The starting design is a 76-residue helical minibinder that lays its second and third helices against the helices of a Bacillus DUF5082 domain-containing protein.

Target sequence: MFGEMLGLSFVKTQLSLKKENLEDLKACKTNLKNIQQEFLESKDKITEPALSSDTWQGSLANKFEFIRDEINTEYQDLKGKQLNEVITKIEDKINTLIDDIDGLKNQITSIEKEIEKQKNKNSHR

Starting binder sequence: MNKLFELVKKEGEIMFEELKESVDNPDLKEIAEELEDIFYKNGGNPEAQLFIIKAVAKLLQFFIQIKKKRKKRRRR

Structure prediction before any mutation:
């Protein structure tokens, strides 16, 4: 009885910590996905207004347009590939935490059943 | 131009250090390090680095508010 109650307290503490970590990872994933969506909206603004030759002296306007295209290409890679790699790592960690939490819940159920069996052996009602 | 790149670099370094100190979760510390790697990978692109700084700032605000919530529940 006493050892089983200590084990229950330890496992419940681990479950609470894992649930907090899971909430944090889910929130991180949601925030990163929201930031990705903001970039989809910002991409439209980055490509507007387009530079024209009459707003710049010709060769400077052409140089700026080339640099802008390079920056936009790197920006798309960051938004797509690089950020998705991070989101995928978060998803993997979330799945590991879900498995850990399920294991801890099963341990708690087993310990609680054992404690209930001992209480029923000792009680008359 | 060089001054802008240096300011963006310095701001990113400060924010990533603060992000890693703000999280107690080891998995989130690893994610912060991945975001830091992306920041330095984009060292020639200040717009990409500023995006990462915006992302870090939003995550910092969020984790600071989560810590405040958990302190309140622990006291009550």
């Amino acid at each position: 009885m006493f050892g089983e109650m200590l084990g229950l307290s330890f496992v419940k503490t681990q479950l609470s910590l894992k649930k907090e970590n899971l909430e944090d990872l889910k929130a991180c994933k949601t925030n990163l996905k929201n930031i990705q969506q903001e970039f989809l909206e910002s991409k439209d603004k980055i490509t507007e207004p387009a530079l024209s030759s009459d707003t710049w002296q010709g060769s400077l306007a052409n140089k700026f347009e080339f640099i802008r295209d390079e920056i936009n290409t790197e920006y798309q890679d960051l938004k797509g590939k690089q950020l998705n790699e991070v989101i995928t790592k978060i998803e993997d960690k979330i799945n590991t935490l879900i498995d850990d939490i399920d294991g801890l819940k099963n341990q708690i159920t087993s310990i609680e059943k054992e404690i209930e069996k001992q209480k029923n052996k000792n009680s008359h009602r | 131009m060089n001054k802008l790149f240096e300011l963006v670099k310095k701001e990113g370094e400060i924010m990533f250090e603060e992000l890693k100190e703000s999280v107690d979760n080891p998995d989130l510390k690893e994610i912060a390090e991945e975001l830091e790697d992306i920041f330095y990978k984009n060292g020639g692109n200040p717009e990409a680095q500023l995006f990462i700084i915006k992302a870090v700032a939003k995550l910092l605000q969020f984790f600071i508010q989560i810590k405040k919530k958990r302190k309140k529940r622990r006291r009550r």

Binder L28, I31, L35, F51 and L59 cover a nonpolar strip that includes target L25, C28, I35, F39, L78, V86 and I90. Around it, salt bridges join binder acids to target K89 and K93, and binder bases to target E20, D24 and E38. All structures and binding effects are computed, and none has been tested experimentally.

## Round 1: A48L

Binder A48, early in helix 3, only grazes target L78. All told, the A48L variant is predicted to bind about as well as the parent, which stays. Leucine reaches target E74 and Y75, but binder F51 and L59 lose contacts, perhaps cancelling the gain.

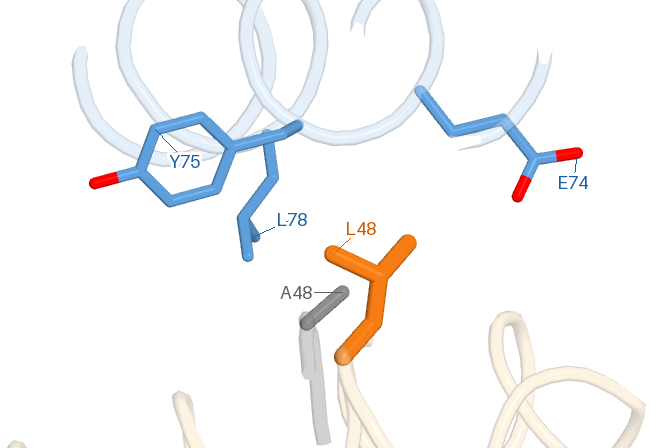
A48L, with the old side chain gray, the new one orange, and target E74, Y75 and L78 blue. The close-ups each come from a single predicted structure, whose polar contacts are dashed; only those that persist from model to model count as bonds in the text.

## Round 2: F51V

Binder F51 in helix 3 sits among target I35, F39, L78 and L83. Predicted affinity stays flat with F51V, and the mutation is dropped. Valine retains target F39 and L78, suggesting that a smaller nonpolar group suffices.

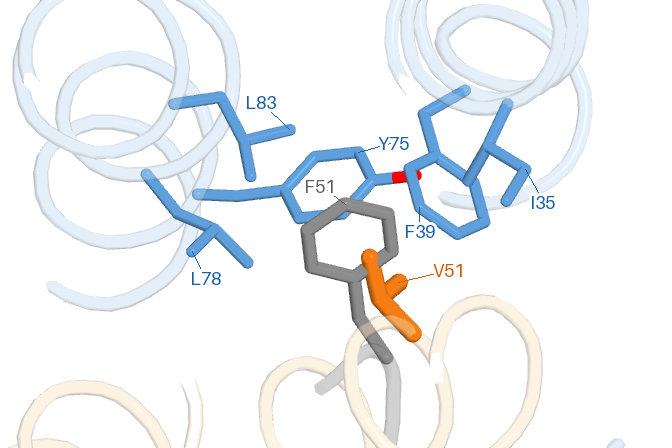
F51V beside target I35, F39, L78 and L83.

## Round 3: L28K, A48I, F63P

Binder L28 in helix 2 rests on target D24, L25 and C28; A48 brushes target L78, and F63 target D24 and C28. The set is classed as lowering predicted affinity and is discarded. No reliable pose emerges. Buried lysine or a proline disrupting helix 3 could be responsible.

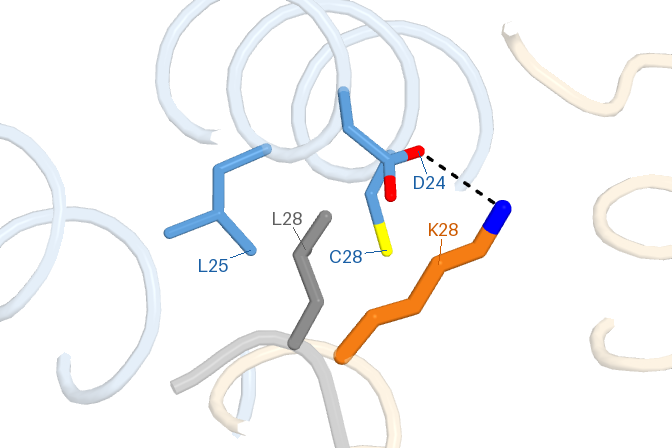
L28K beside target D24, L25 and C28.

## Round 4: I38L, N45K, F51V

Binder I38 touches target Q82, loop residue N45 hydrogen-bonds to target E74, and F51 occupies the patch around target F39. Overall, modelled binding is about the same, so the parent stands. L38 keeps its partner, K45 has no lasting contact, and V51 meets target F39 and Y75. New packing by binder F62 and F63 may offset the losses.

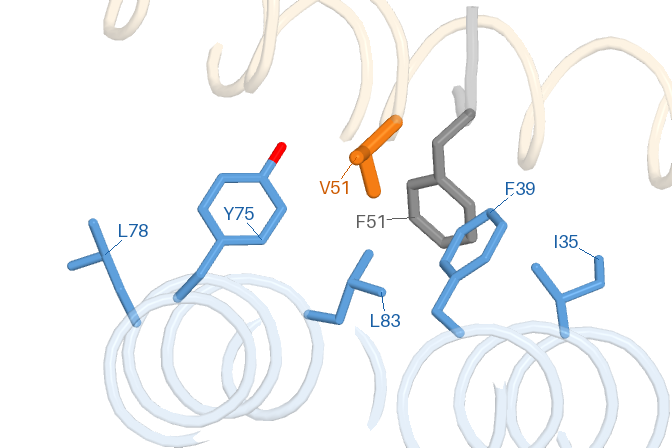
F51V with target F39, Y75 and L78.

## Round 5: N25L, E47D, L59F

Binder loop residue N25 touches target N21, E47 skims target I46 and I71, and L59 lies against target C28 and N31. Predicted affinity falls sharply, and the parent is kept. The binder's placement is uncertain; phenylalanine may crowd the target helix, but its effect is not isolated.

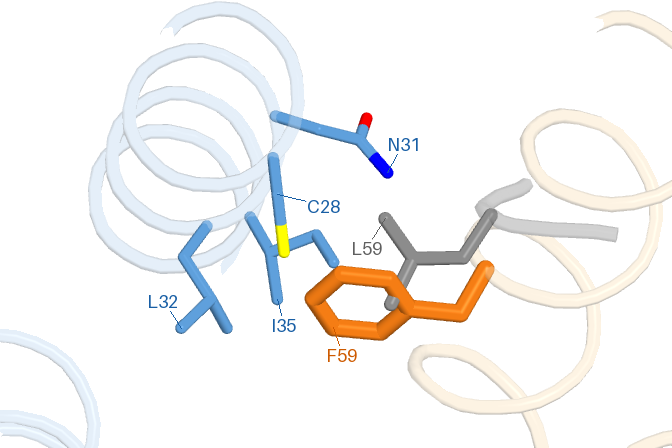
L59F near target C28, N31, L32 and I35.

## Round 6: N25H, F51V, R70K

Binder N25 meets target N21, F51 fills the nonpolar patch, and R70 forms salt bridges with target E20 and D24 and bonds to the E20 backbone. This mutant is classed as greatly weakening predicted binding and is set aside. Its pose is unresolved. Since F51V alone is tolerated, suspicion falls on N25H, R70K or the combination.

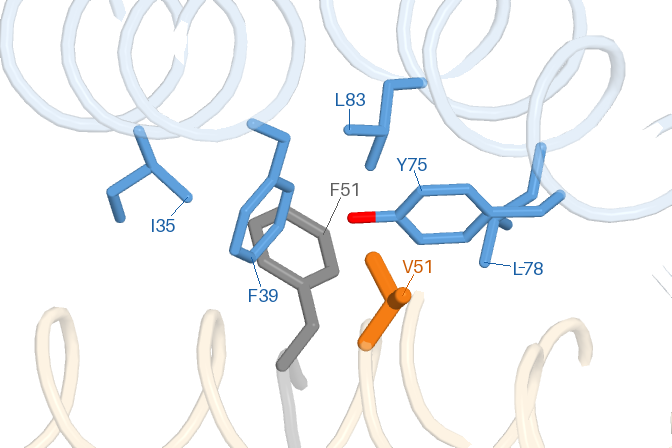
F51V among target I35, F39, Y75 and L83.

## Round 7: D27N, L28Y, E47D

Binder D27 touches target L25 and pairs with target K93, L28 covers target L25 and C28, and E47 is peripheral. Taken together, the mutations are predicted to weaken binding greatly, and none is kept. Without a dependable pose, a lost charge pair and an oversized tyrosine are only plausible causes.

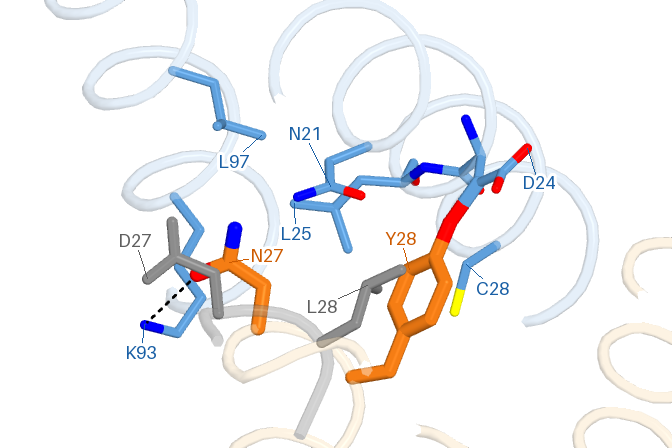
L28Y and D27N near target D24, L25, C28 and K93.

## Round 8: L28N, F51I, F63V

Binder L28 and F51 lie toward opposite ends of the nonpolar strip, while F63 lightly touches target D24 and C28. Computed affinity drops steeply, leaving the parent in place. The model cannot seat this variant with confidence. Polar asparagine may be a poor partner for target L25 and C28.

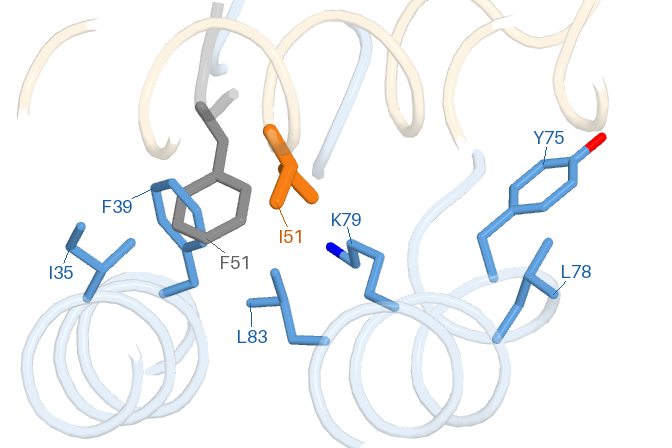
F51I beside target F39, Y75, L78 and K79.

## Round 9: L28Q

Binder L28, against target D24, L25 and C28, now changes alone. L28Q is classed as affinity-reducing in the prediction and is not adopted. Glutamine hydrogen-bonds to target N21 and D24, but gives up the leucine's packing, and binder R70 loses its backbone bond. Polar contacts apparently do not repay lost nonpolar cover here.

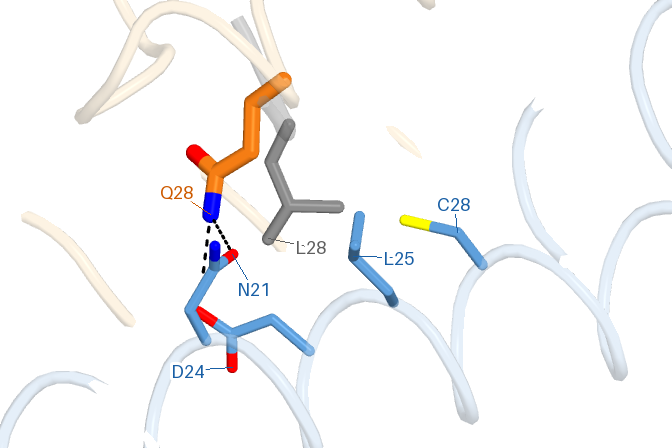
L28Q with target N21, D24, L25 and C28.

## Round 10: I31D, A55Q, F63K

Binder I31 in helix 2 leans on target I90 and K93, A55 meets target I35, and F63 grazes target D24 and C28. In all, the variant is expected to bind far more weakly, so the parent remains. No trustworthy pose results, possibly because polar groups now face the nonpolar strip.

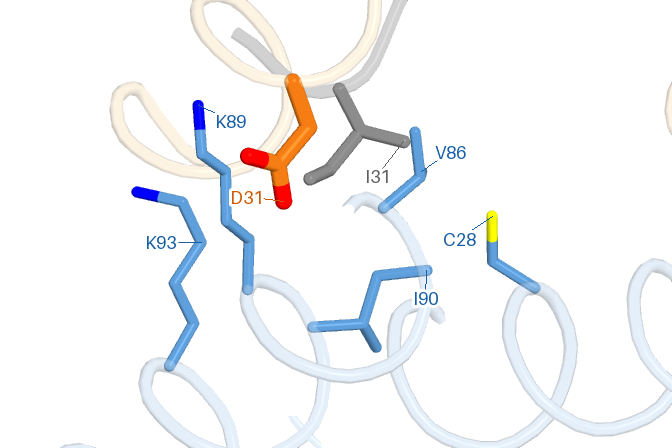
I31D, overlaid on the parent's pose, near target V86, I90 and K93.

## Round 11: F51I, L59F, I66W

Along helix 3, binder F51 contacts the patch around target F39, L59 meets target C28 and N31, and I66 skims target D24. Predicted affinity is far down, and the set is dropped. The arrangement is uncertain. L59F also appears in round 5, which hints at crowding without proving it.

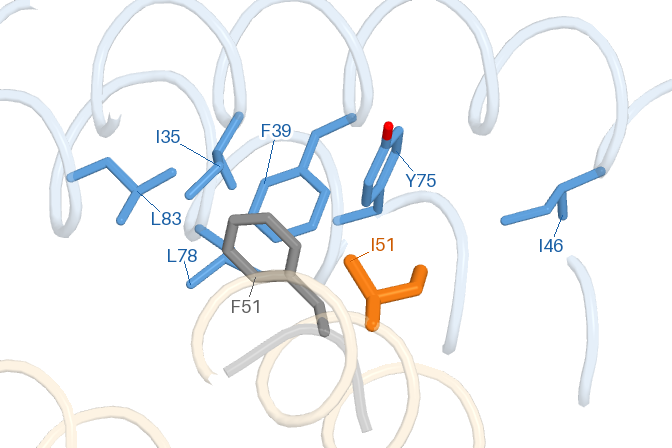
F51I near target I35, F39, I46 and L78.

## Round 12: I31R, K58H, L59Y

Binder I31 contacts target I90 and K93, K58 touches target I35 and pairs with target E38, and L59 faces target C28 and N31. The prediction classes this mutant as strongly affinity-reducing, and the parent stays. No pose is well supported. Repulsion from the target's lysines, a lost salt bridge and tyrosine's bulk could each contribute.

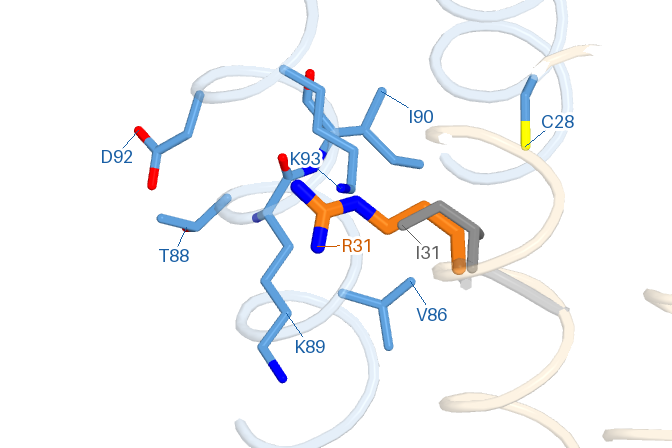
I31R, overlaid on the parent's pose, near target K89, I90 and K93.

## Round 13: A55I

Binder A55 in helix 3 reaches only target I35. All told, A55I is predicted to bind more strongly and becomes the parent. Isoleucine adds target F39 and L83, probably filling nonpolar space that alanine leaves open. Binder F62 gains target C28 and N31, while binder L28, F51 and L59 give up some contact.

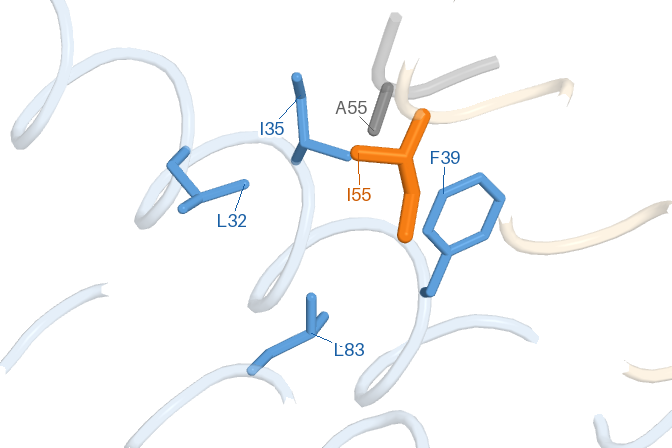
A55I among target L32, I35, F39 and L83.

## Round 14: F51D, K54W, I55T

Binder F51 now touches target F39, Y75, L78, K79 and L83; K54 brushes target F39, and I55 spans target I35, F39 and L83. Modelled affinity goes down, so the A55I parent holds. D51 hydrogen-bonds to target Y75 and W54 rests on target F39, but T55 retains only target I35. Making this patch polar likely outweighs the additions.

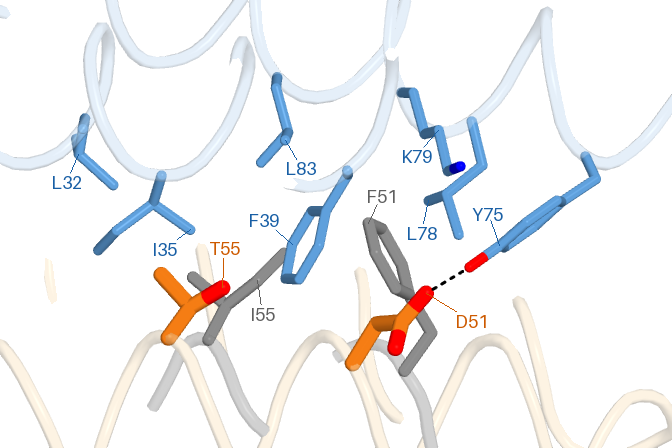
F51D and I55T beside target I35, F39, Y75 and L83.

## Round 15: L4Q, K41R, A48L

Binder L4 in helix 1 and K41 in helix 2 have no persistent target partner, and A48 grazes target L78. The set is classed as enhancing predicted affinity and is carried forward. R41 forms a salt bridge with target E85, L48 covers target E74, Y75 and L78, and Q4 stays out of contact. Either new interaction may help, although A48L alone is neutral on the earlier parent.

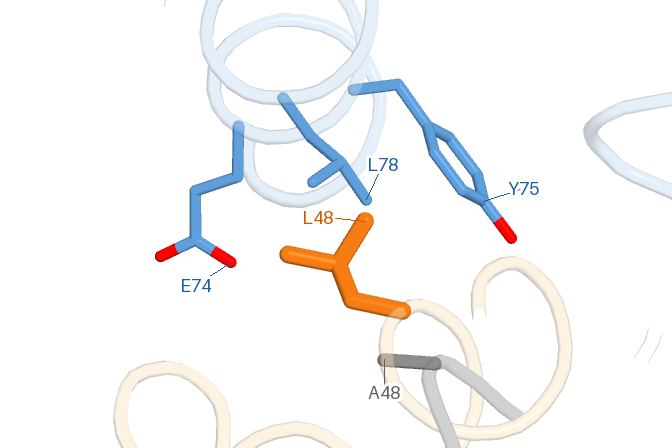
A48L against target E74, Y75 and L78.

## Round 16: E30F

Binder E30 in helix 2 forms a salt bridge with target K93. On balance, E30F is predicted to bind more weakly and is not kept. The ring contacts target L25, K89, I90 and K93, but the charge pair is gone and binder I31 loses both target lysines. The added packing seems insufficient compensation.

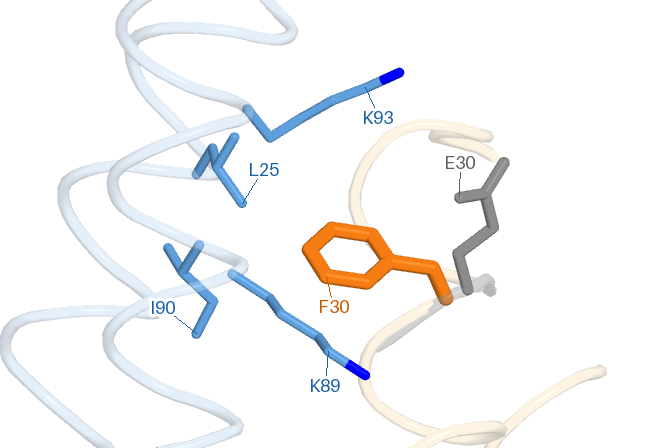
E30F with target L25, K89, I90 and K93.

## Round 17: D27Y, F51M, I52V

Binder D27 touches target L25 and pairs with target K93, F51 contacts target F39, Y75, L78 and K79, and I52 meets target L78. Predicted affinity rises, and this variant becomes the parent. Y27 trades the salt bridge for a hydrogen bond to target K18 and packing across target N21, L25, K93 and L97. M51 and V52 keep their predecessors' partners. Tyrosine's reach is a plausible cause, though it is never tried alone.

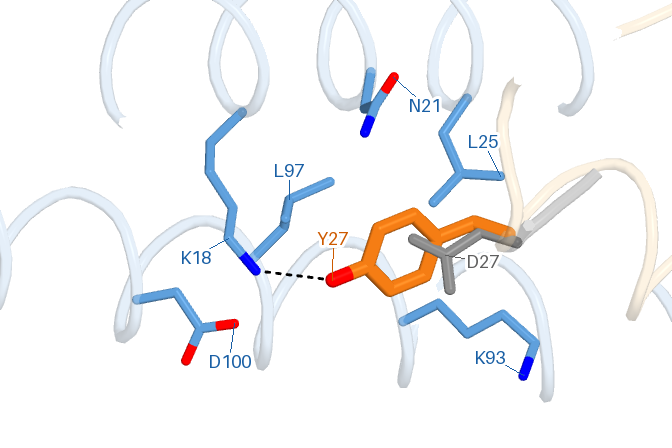
D27Y near target K18, N21, L25, K93 and L97.

## The resulting design

The best design carries L4Q, D27Y, K41R, A48L, F51M, I52V and A55I. It is predicted to bind far better than the start, with a confidently modelled interface.

Final binder sequence: MNKQFELVKKEGEIMFEELKESVDNPYLKEIAEELEDIFYRNGGNPELQLMVIKIVAKLLQFFIQIKKKRKKRRRR

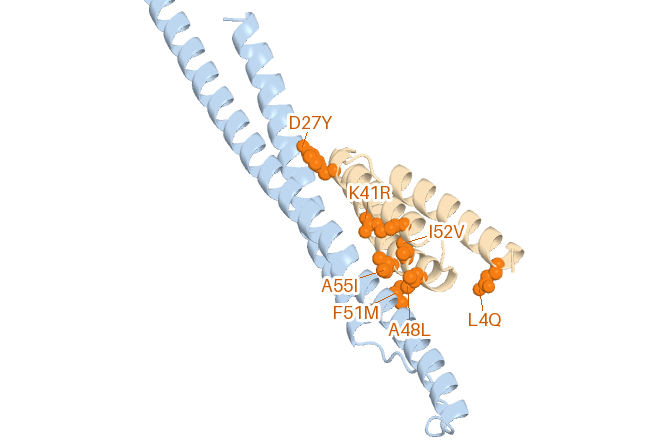
The final complex, with the target pale blue, the binder pale orange and the mutated side chains as orange spheres.

The predictions favor a continuous nonpolar face along binder helices 2 and 3. The clearest evidence supports leucine at binder 28, against target L25 and C28, and isoleucine at 55, against target I35, F39 and L83. Binder I31, L48, V52 and L59 extend that face, while position 51 accommodates phenylalanine, valine or methionine.

At the edges, they favor complementary charges: binder E30 and E34 for target K93 and K89, R41 for target E85, K58 for target E38, and a basic tail around R70 for target E20, E23 and D24. Tyrosine at binder 27 appears to suit the rim near target K18 and L97.

They disfavor a polar residue at binder 28 and phenylalanine in place of E30. Charges at binder 31, polar groups at 51 or 55, aromatics at 59 and proline in helix 3 also look worth avoiding, though that evidence comes only from combined mutations.